The target is a putative quinol monooxygenase from Alphaproteobacteria.

Target sequence: MTQRDQLTAAEIRLIAIVQAKPGHEEAVADILKGAVELSRNEEGCLEYSLHRDREAAGRFVFIECWANADALAAHEQTAHFLHLGELLPQHIDGAVDILKLQSLY

Starting nanobody (VHH), numbered sequentially along the chain: QVQLVESGGGLVQVGGSLRLSCVVSGSFDSVAKMGWYRQAPGKRREMVADIVMTIFTSYAGSVKGRFTISRDNAKKTSYLQMNNVKPEDTGVYYCRLTDDGDYWGQGTQVTVSS

Here is the predicted structure of the unmutated complex.
Amino acid sequence: MTQRDQLTAAEIRLIAIVQAKPGHEEAVADILKGAVELSRNEEGCLEYSLHRDREAAGRFVFIECWANADALAAHEQTAHFLHLGELLPQHIDGAVDILKLQSLY
Amino acid sequence: QVQLVESGGGLVQVGGSLRLSCVVSGSFDSVAKMGWYRQAPGKRREMVADIVMTIFTSYAGSVKGRFTISRDNAKKTSYLQMNNVKPEDTGVYYCRLTDDGDYWGQGTQVTVSS
């Protein structure tokens, strides 16, 4: 149990990595872009940005920060988040990788 | 501490269905990755399915379209619905939780018979 660490890590920092199937890169880009502005407008969203790997055009990265666990839980209930789960599976190769980050600096 | 307990294994006929459950005791983080792995006799443990944030699922090619992973965060439980099972699905199935640590269950045997 890490009560002191939980206080310093109240913010939830995530990297989400999405790998498009070959030939599906632009479909995935369009799907992911559709979630960005709506997610940024959510209460408790501190950062929500979408990036493409410059050396692997089919790899996309979200960089996210949420104020607390409740904000992230609310995000997971939004129509735009659930919509990603409906659209992505047929266009992506493998799992969406989520890295939960602990800030060191 | 975190413990994982699988249940639902057993004998199932080829083409049949089986539902595995994994209950987590202790801390549960909604962003933790939950997964199912399996090990056939003489083989290495292999990934079967995993799930993050309730909607991001991944499957091994050999089970895609036949198996479905899901999770119920309120019950701290992961499920593996196995449909249209084949002899090659026989093995010990392990639940995995990856968060601040990496945790495994004790395994539950699935045996597919003709």

All structures and outcomes described here come from computation, and none from measurement.

## Design 1: F56Q + D99E

The F56Q + D99E variant is compared with the starting nanobody, and its predicted binding is far worse. In the starting design, F56 of CDR2 lies against the target's F81 and V96, while D99 of CDR3 has no consistent partner. The variant cannot be placed reliably on the target. Trading a nonpolar ring for an amide is the likelier cause, but this pair does not separate the two changes.

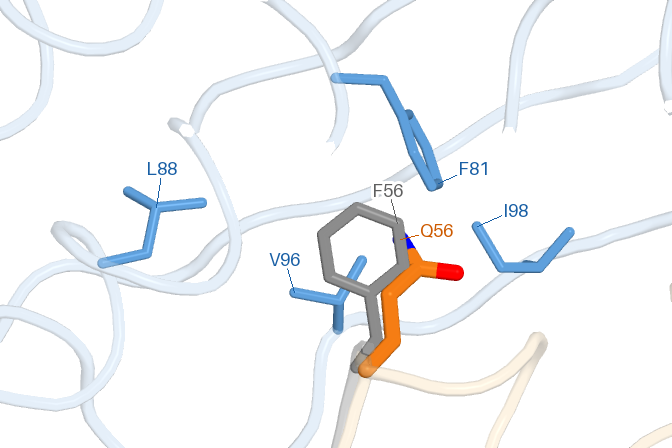
F56Q, overlaid on the earlier design's pose near target F81, L88, V96 and I98, with the old side chain gray, the new one orange and target residues blue. Only one of the repeated predictions is pictured each time, with dashes for its possible hydrogen bonds; the text counts only contacts that most of the models share.

## Design 2: S30D

The computed affinity conferred by S30D roughly equals that of the starting design, which remains the current lead. S30 of CDR1 only grazes the target's E76, and aspartate brings a second negative charge close to that glutamate. Meanwhile, the binder's D29 adds packing to its salt bridge with target K100, which may offset any repulsion.

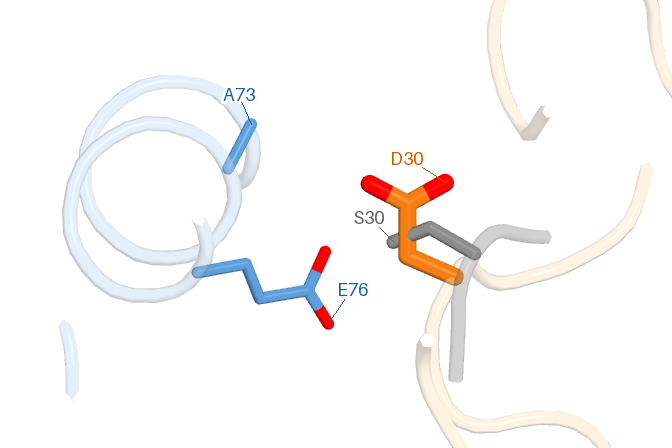
S30D beside target A73 and E76.

## Design 3: V31Y + M53N

Swapping in V31Y + M53N is expected to leave the nanobody a much weaker binder. V31 of CDR1 rests on the target's L72 and K100, and M53 of CDR2 reaches across target E76, F81 and I98. With both replaced, no dependable pose emerges. Tyrosine may be too bulky, or asparagine too short, and either could account for the loss.

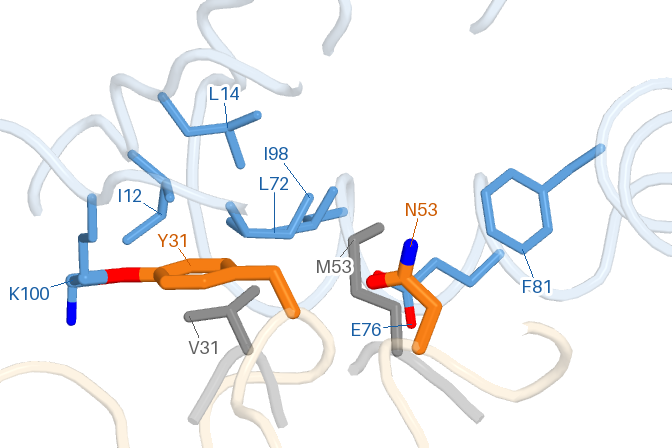
V31Y + M53N among target L14, L72, E76, F81, I98 and K100.

## Design 4: V31L

Here V31L is examined, and predicted binding is enhanced by it. Leucine keeps valine's contacts with target L72 and K100 and also reaches L14. Its extra carbon probably fills more of the nonpolar space between a strand and a helix of the target. This design becomes the current lead.

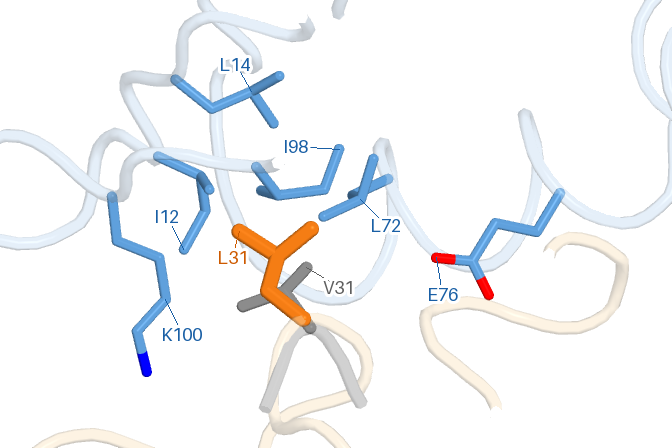
V31L with target L14, L72 and K100 and their neighbours.

## Design 5: I55M

What I55M does to modelled binding is weaken it sharply. In the current lead, I55 of CDR2 sits on a helical patch formed by target F81, L82, L84 and G85. The methionine variant has no convincing bound arrangement. Both side chains are hydrophobic, so shape seems to matter: a flexible, unbranched chain may fit this surface less well than compact isoleucine.

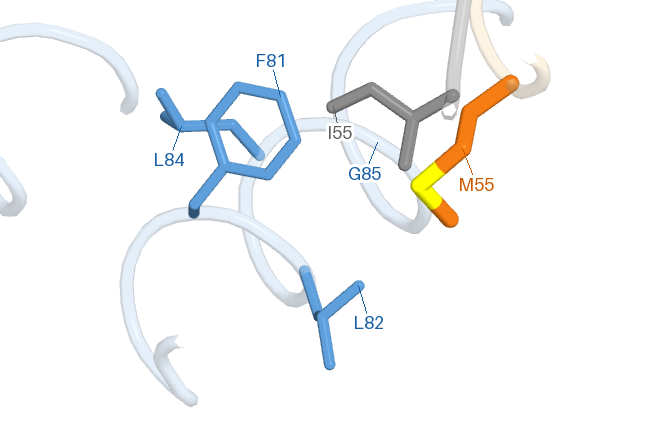
I55M at target F81, L82, L84 and G85.

## Design 6: F56N

Introducing F56N is predicted to lower binding greatly. The phenylalanine ring covers target F81 and V96, whereas the asparagine variant finds no reliable pose. A small amide is presumably a poor cover for such greasy side chains. Because this change stands alone, it shows that replacing F56 can be enough to unsettle the modelled complex.

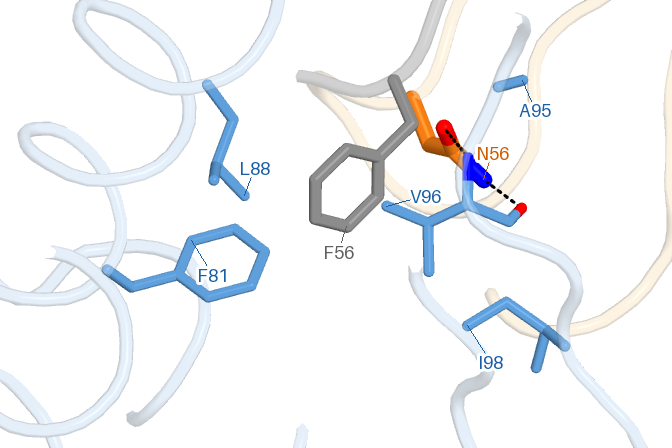
F56N near target F81, L88, V96 and I98.

## Design 7: M53R

The M53R variant is set against the current lead, and its binding is computed to be better. Methionine lies against target E76 and F81. Arginine retains both contacts and adds salt bridges to target E64 and E76. The site appears to suit both parts of arginine, with a hydrocarbon stem for packing and a positive tip for the two carboxylates. M53R joins V31L in the current lead.

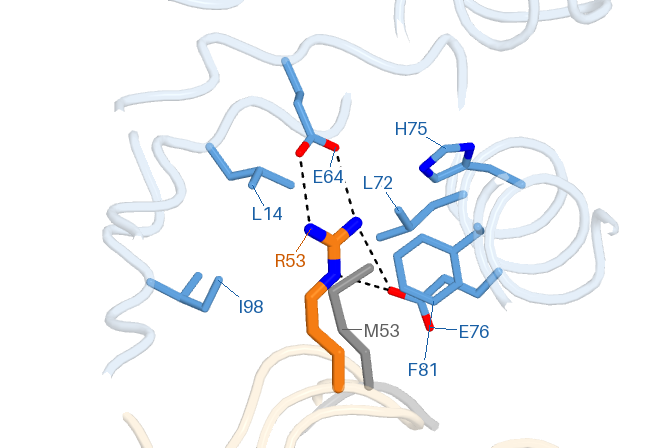
M53R among target E64, E76, F81 and nearby residues.

## Design 8: F28Y + D29L

The predicted affinity conferred by F28Y + D29L exceeds that of the current lead. Neither aromatic residue at CDR1 position 28 touches the target consistently. At position 29, aspartate's packing and salt bridge with target K100 give way to a hydrophobic contact between leucine and target I12.

Elsewhere, the binder's S30 gains a hydrogen bond to target E76 and its T54 gains one to the backbone of the same residue, while its F56 loses touch with target L88. The benefit may come from the new contact or from this wider resettling, and neither change can be credited alone. Both are carried forward.

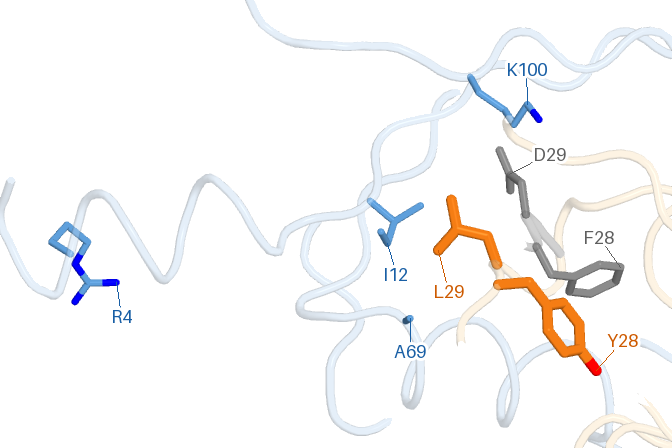
F28Y + D29L near target R4, I12, A69 and K100.

## Design 9: L31R

Swapping in L31R is predicted to make the nanobody a far weaker binder. Leucine nestles among target L14, L72 and K100, and with arginine the complex no longer has a trustworthy pose. The change would put a long, charged side chain between two leucines and beside a lysine, probably costing both desolvation and repulsion. Unlike position 53, this site offers no salt bridge in return in the model.

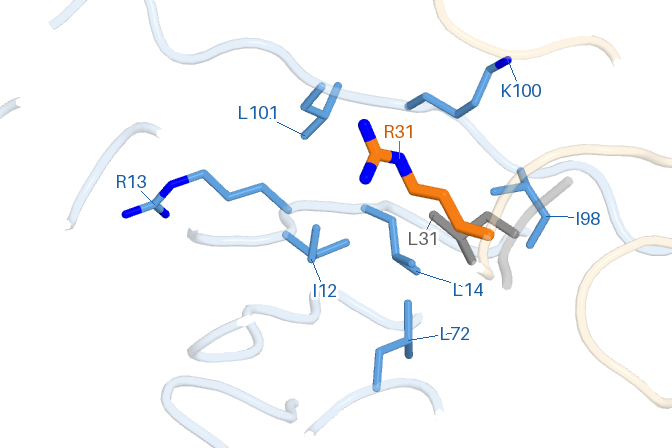
L31R among target I12, L14, L72, I98 and K100.

## Design 10: R53G

Here R53G is examined, and computed binding is greatly diminished by it. Glycine makes no lasting contact, so the salt bridges to target E64 and E76 vanish along with arginine's packing on E76 and F81. The binder's L31 leaves target L14 and K100 for E76 and F81, its L29 picks up K100, and its T54 loses the hydrogen bond to the target backbone. Arginine therefore seems to help hold its neighbours in place as well.

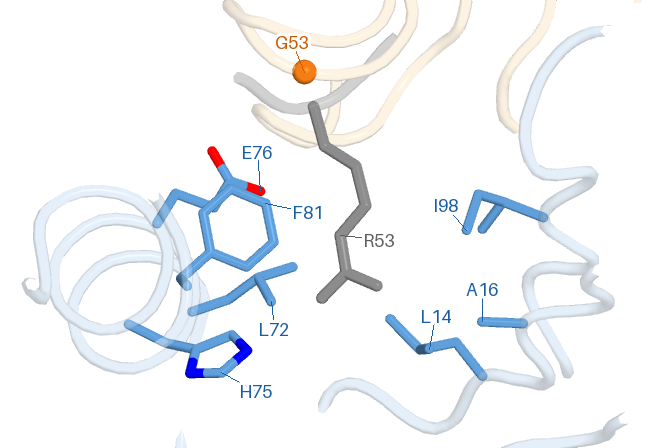
R53G near target L72, H75, E76 and F81.

## Design 11: F56D

What F56D does to predicted binding is weaken it severely. In the current lead, F56 now rests on I92 and V96, both in loop regions of the target. The aspartate variant cannot be positioned with confidence. Burying a carboxylate against these residues should be costly, and the result agrees with the earlier amides in suggesting that this position needs a large nonpolar group.

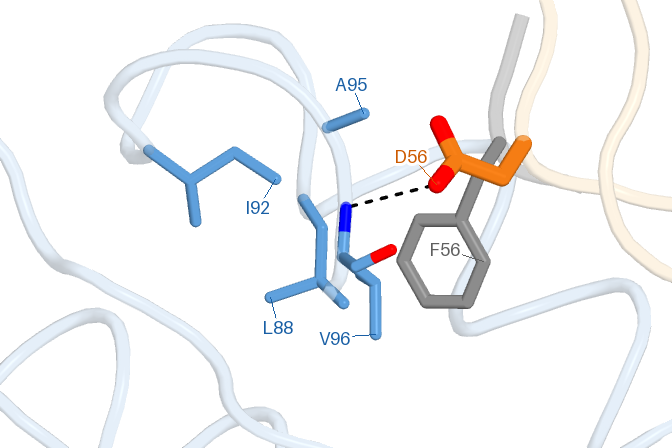
F56D beside target L88, I92, A95 and V96.

## Design 12: I55G

Introducing I55G is expected to lower binding steeply. Glycine removes the whole side chain that covers target F81, L82, L84 and G85, and no credible pose remains. Target G85 has no side chain of its own, so it likely leaves a shallow hollow for the binder to fill. A glycine in CDR2 cannot fill it and may also loosen the loop.

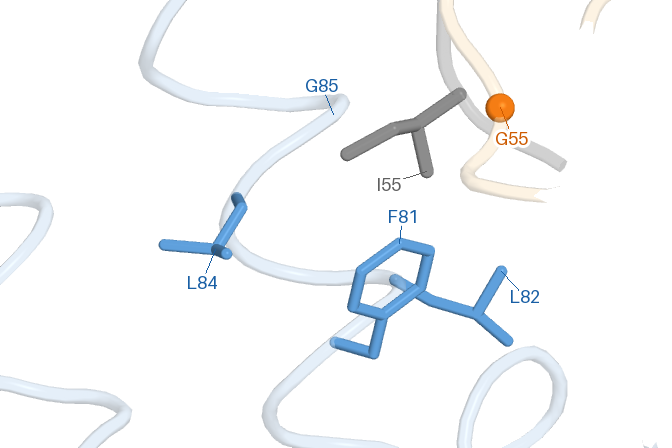
I55G, overlaid on the earlier design's pose at target F81, L82, L84 and G85.

## Design 13: S30Y

The S30Y variant is weighed against the current lead, and its predicted binding is far worse. Serine touches target A73 and hydrogen-bonds to E76. Tyrosine lies on target A69 and A73 but gives up that bond. The binder's L29 also loses target I12, and its framework residue N73 loses both packing and a backbone hydrogen bond with target A73. Since the smaller aspartate is tolerated in the starting design, the ring's bulk is a plausible cause.

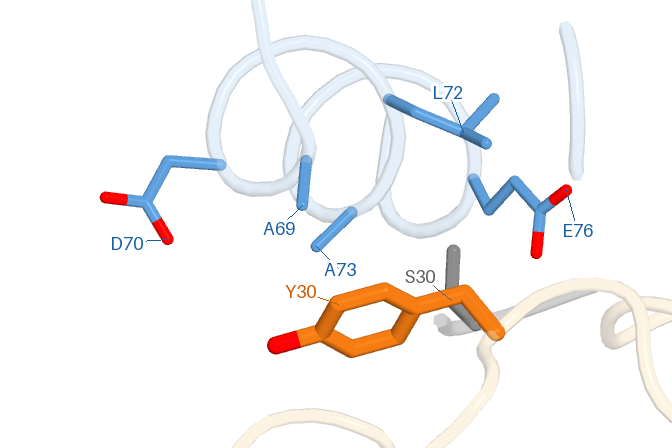
S30Y alongside target A69, A73 and E76.

## Design 14: I55V

The modelled affinity conferred by I55V trails that of the current lead by a wide margin. Valine, one carbon shorter, keeps target F81 and G85 but no longer reaches L82 or L84. The binder's T54 and N73 also lose their hydrogen bonds to the target backbone. New contacts form from binder R53, F56 and T98 to target I98, F81 and K100, respectively, but evidently do not compensate. Branching alone seems insufficient without isoleucine's length.

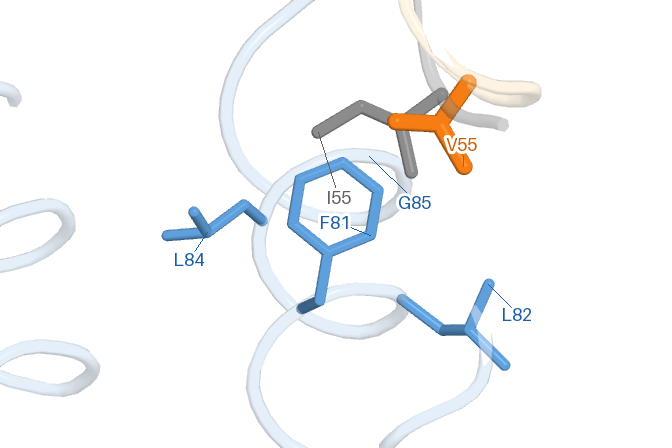
I55V against target F81, L82, L84 and G85.

## Design 15: R53Q

Swapping in R53Q is expected to leave the nanobody a much poorer binder. Glutamine still lies against target E76 and F81, but a hydrogen bond to E76 replaces the two salt bridges. The binder's T54 loses its hold on target E76 and its L29 leaves I12, although its F56 and S58 pick up target F81 and A95. A neutral, shorter side chain apparently cannot match arginine's pairing with both glutamates.

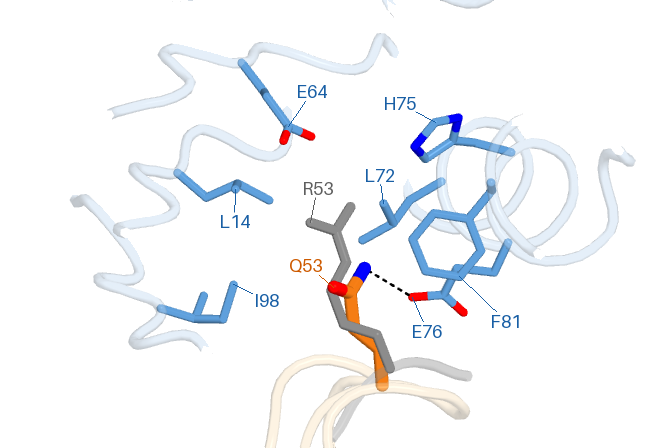
R53Q among target E64, E76, F81 and nearby residues.

## Design 16: I55M

Here I55M is examined again, now alongside F28Y, D29L and M53R, and predicted binding is greatly diminished by it. Isoleucine's contacts with target F81, L82, L84 and G85 once more give way to an uncertain pose. Improvements elsewhere do not rescue methionine, which supports the idea that this patch selects for shape.

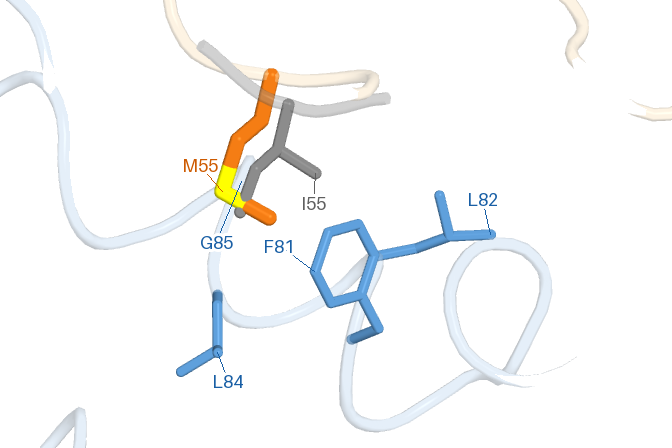
I55M in the later background, at target F81, L82, L84 and G85.

## What the target asks of a binder

The best design overall carries F28Y + D29L + V31L + M53R. Its predicted binding is far better than that of the starting nanobody, and its interface is modelled with moderate confidence.

Final sequence: QVQLVESGGGLVQVGGSLRLSCVVSGSYLSLAKMGWYRQAPGKRREMVADIVRTIFTSYAGSVKGRFTISRDNAKKTSYLQMNNVKPEDTGVYYCRLTDDGDYWGQGTQVTVSS

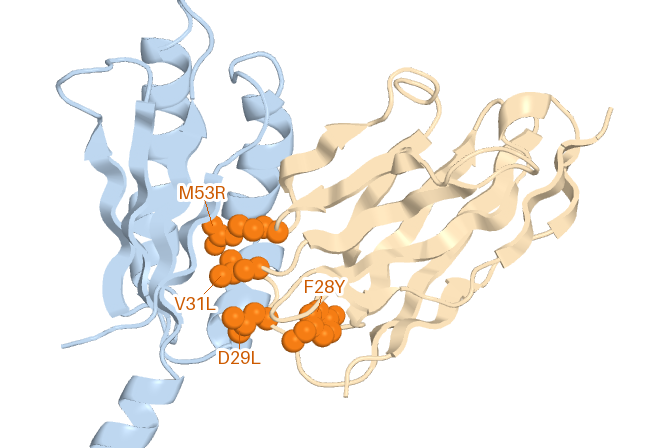
The final complex, with the target pale blue, the binder pale orange and the side chains that differ from the start as orange spheres.

In CDR2, the predictions favor arginine at position 53, where it pairs with target E64 and E76 while lying against F81. They favor isoleucine at 55 for the helical patch from target F81 to G85, and phenylalanine at 56 for target I92 and V96.

In CDR1, they favor leucine at 31, against target L14, L72 and K100, and a small residue at 30, where serine bonds to target E76. Leucine at 29 reaches target I12, though its benefit is seen only together with Y28. The binder's V52, T54, N73 and D99 add supporting contacts, the last a salt bridge to target K100, but none is tested alone.

The changes to avoid, by these predictions, are a bulky ring at binder position 30, a positive charge at 31, glycine or glutamine at 53, a shorter or unbranched side chain at 55, and a small polar or acidic residue at 56. The modelled target prefers closely fitted hydrophobic side chains, with a positive charge placed where its two glutamates can share it.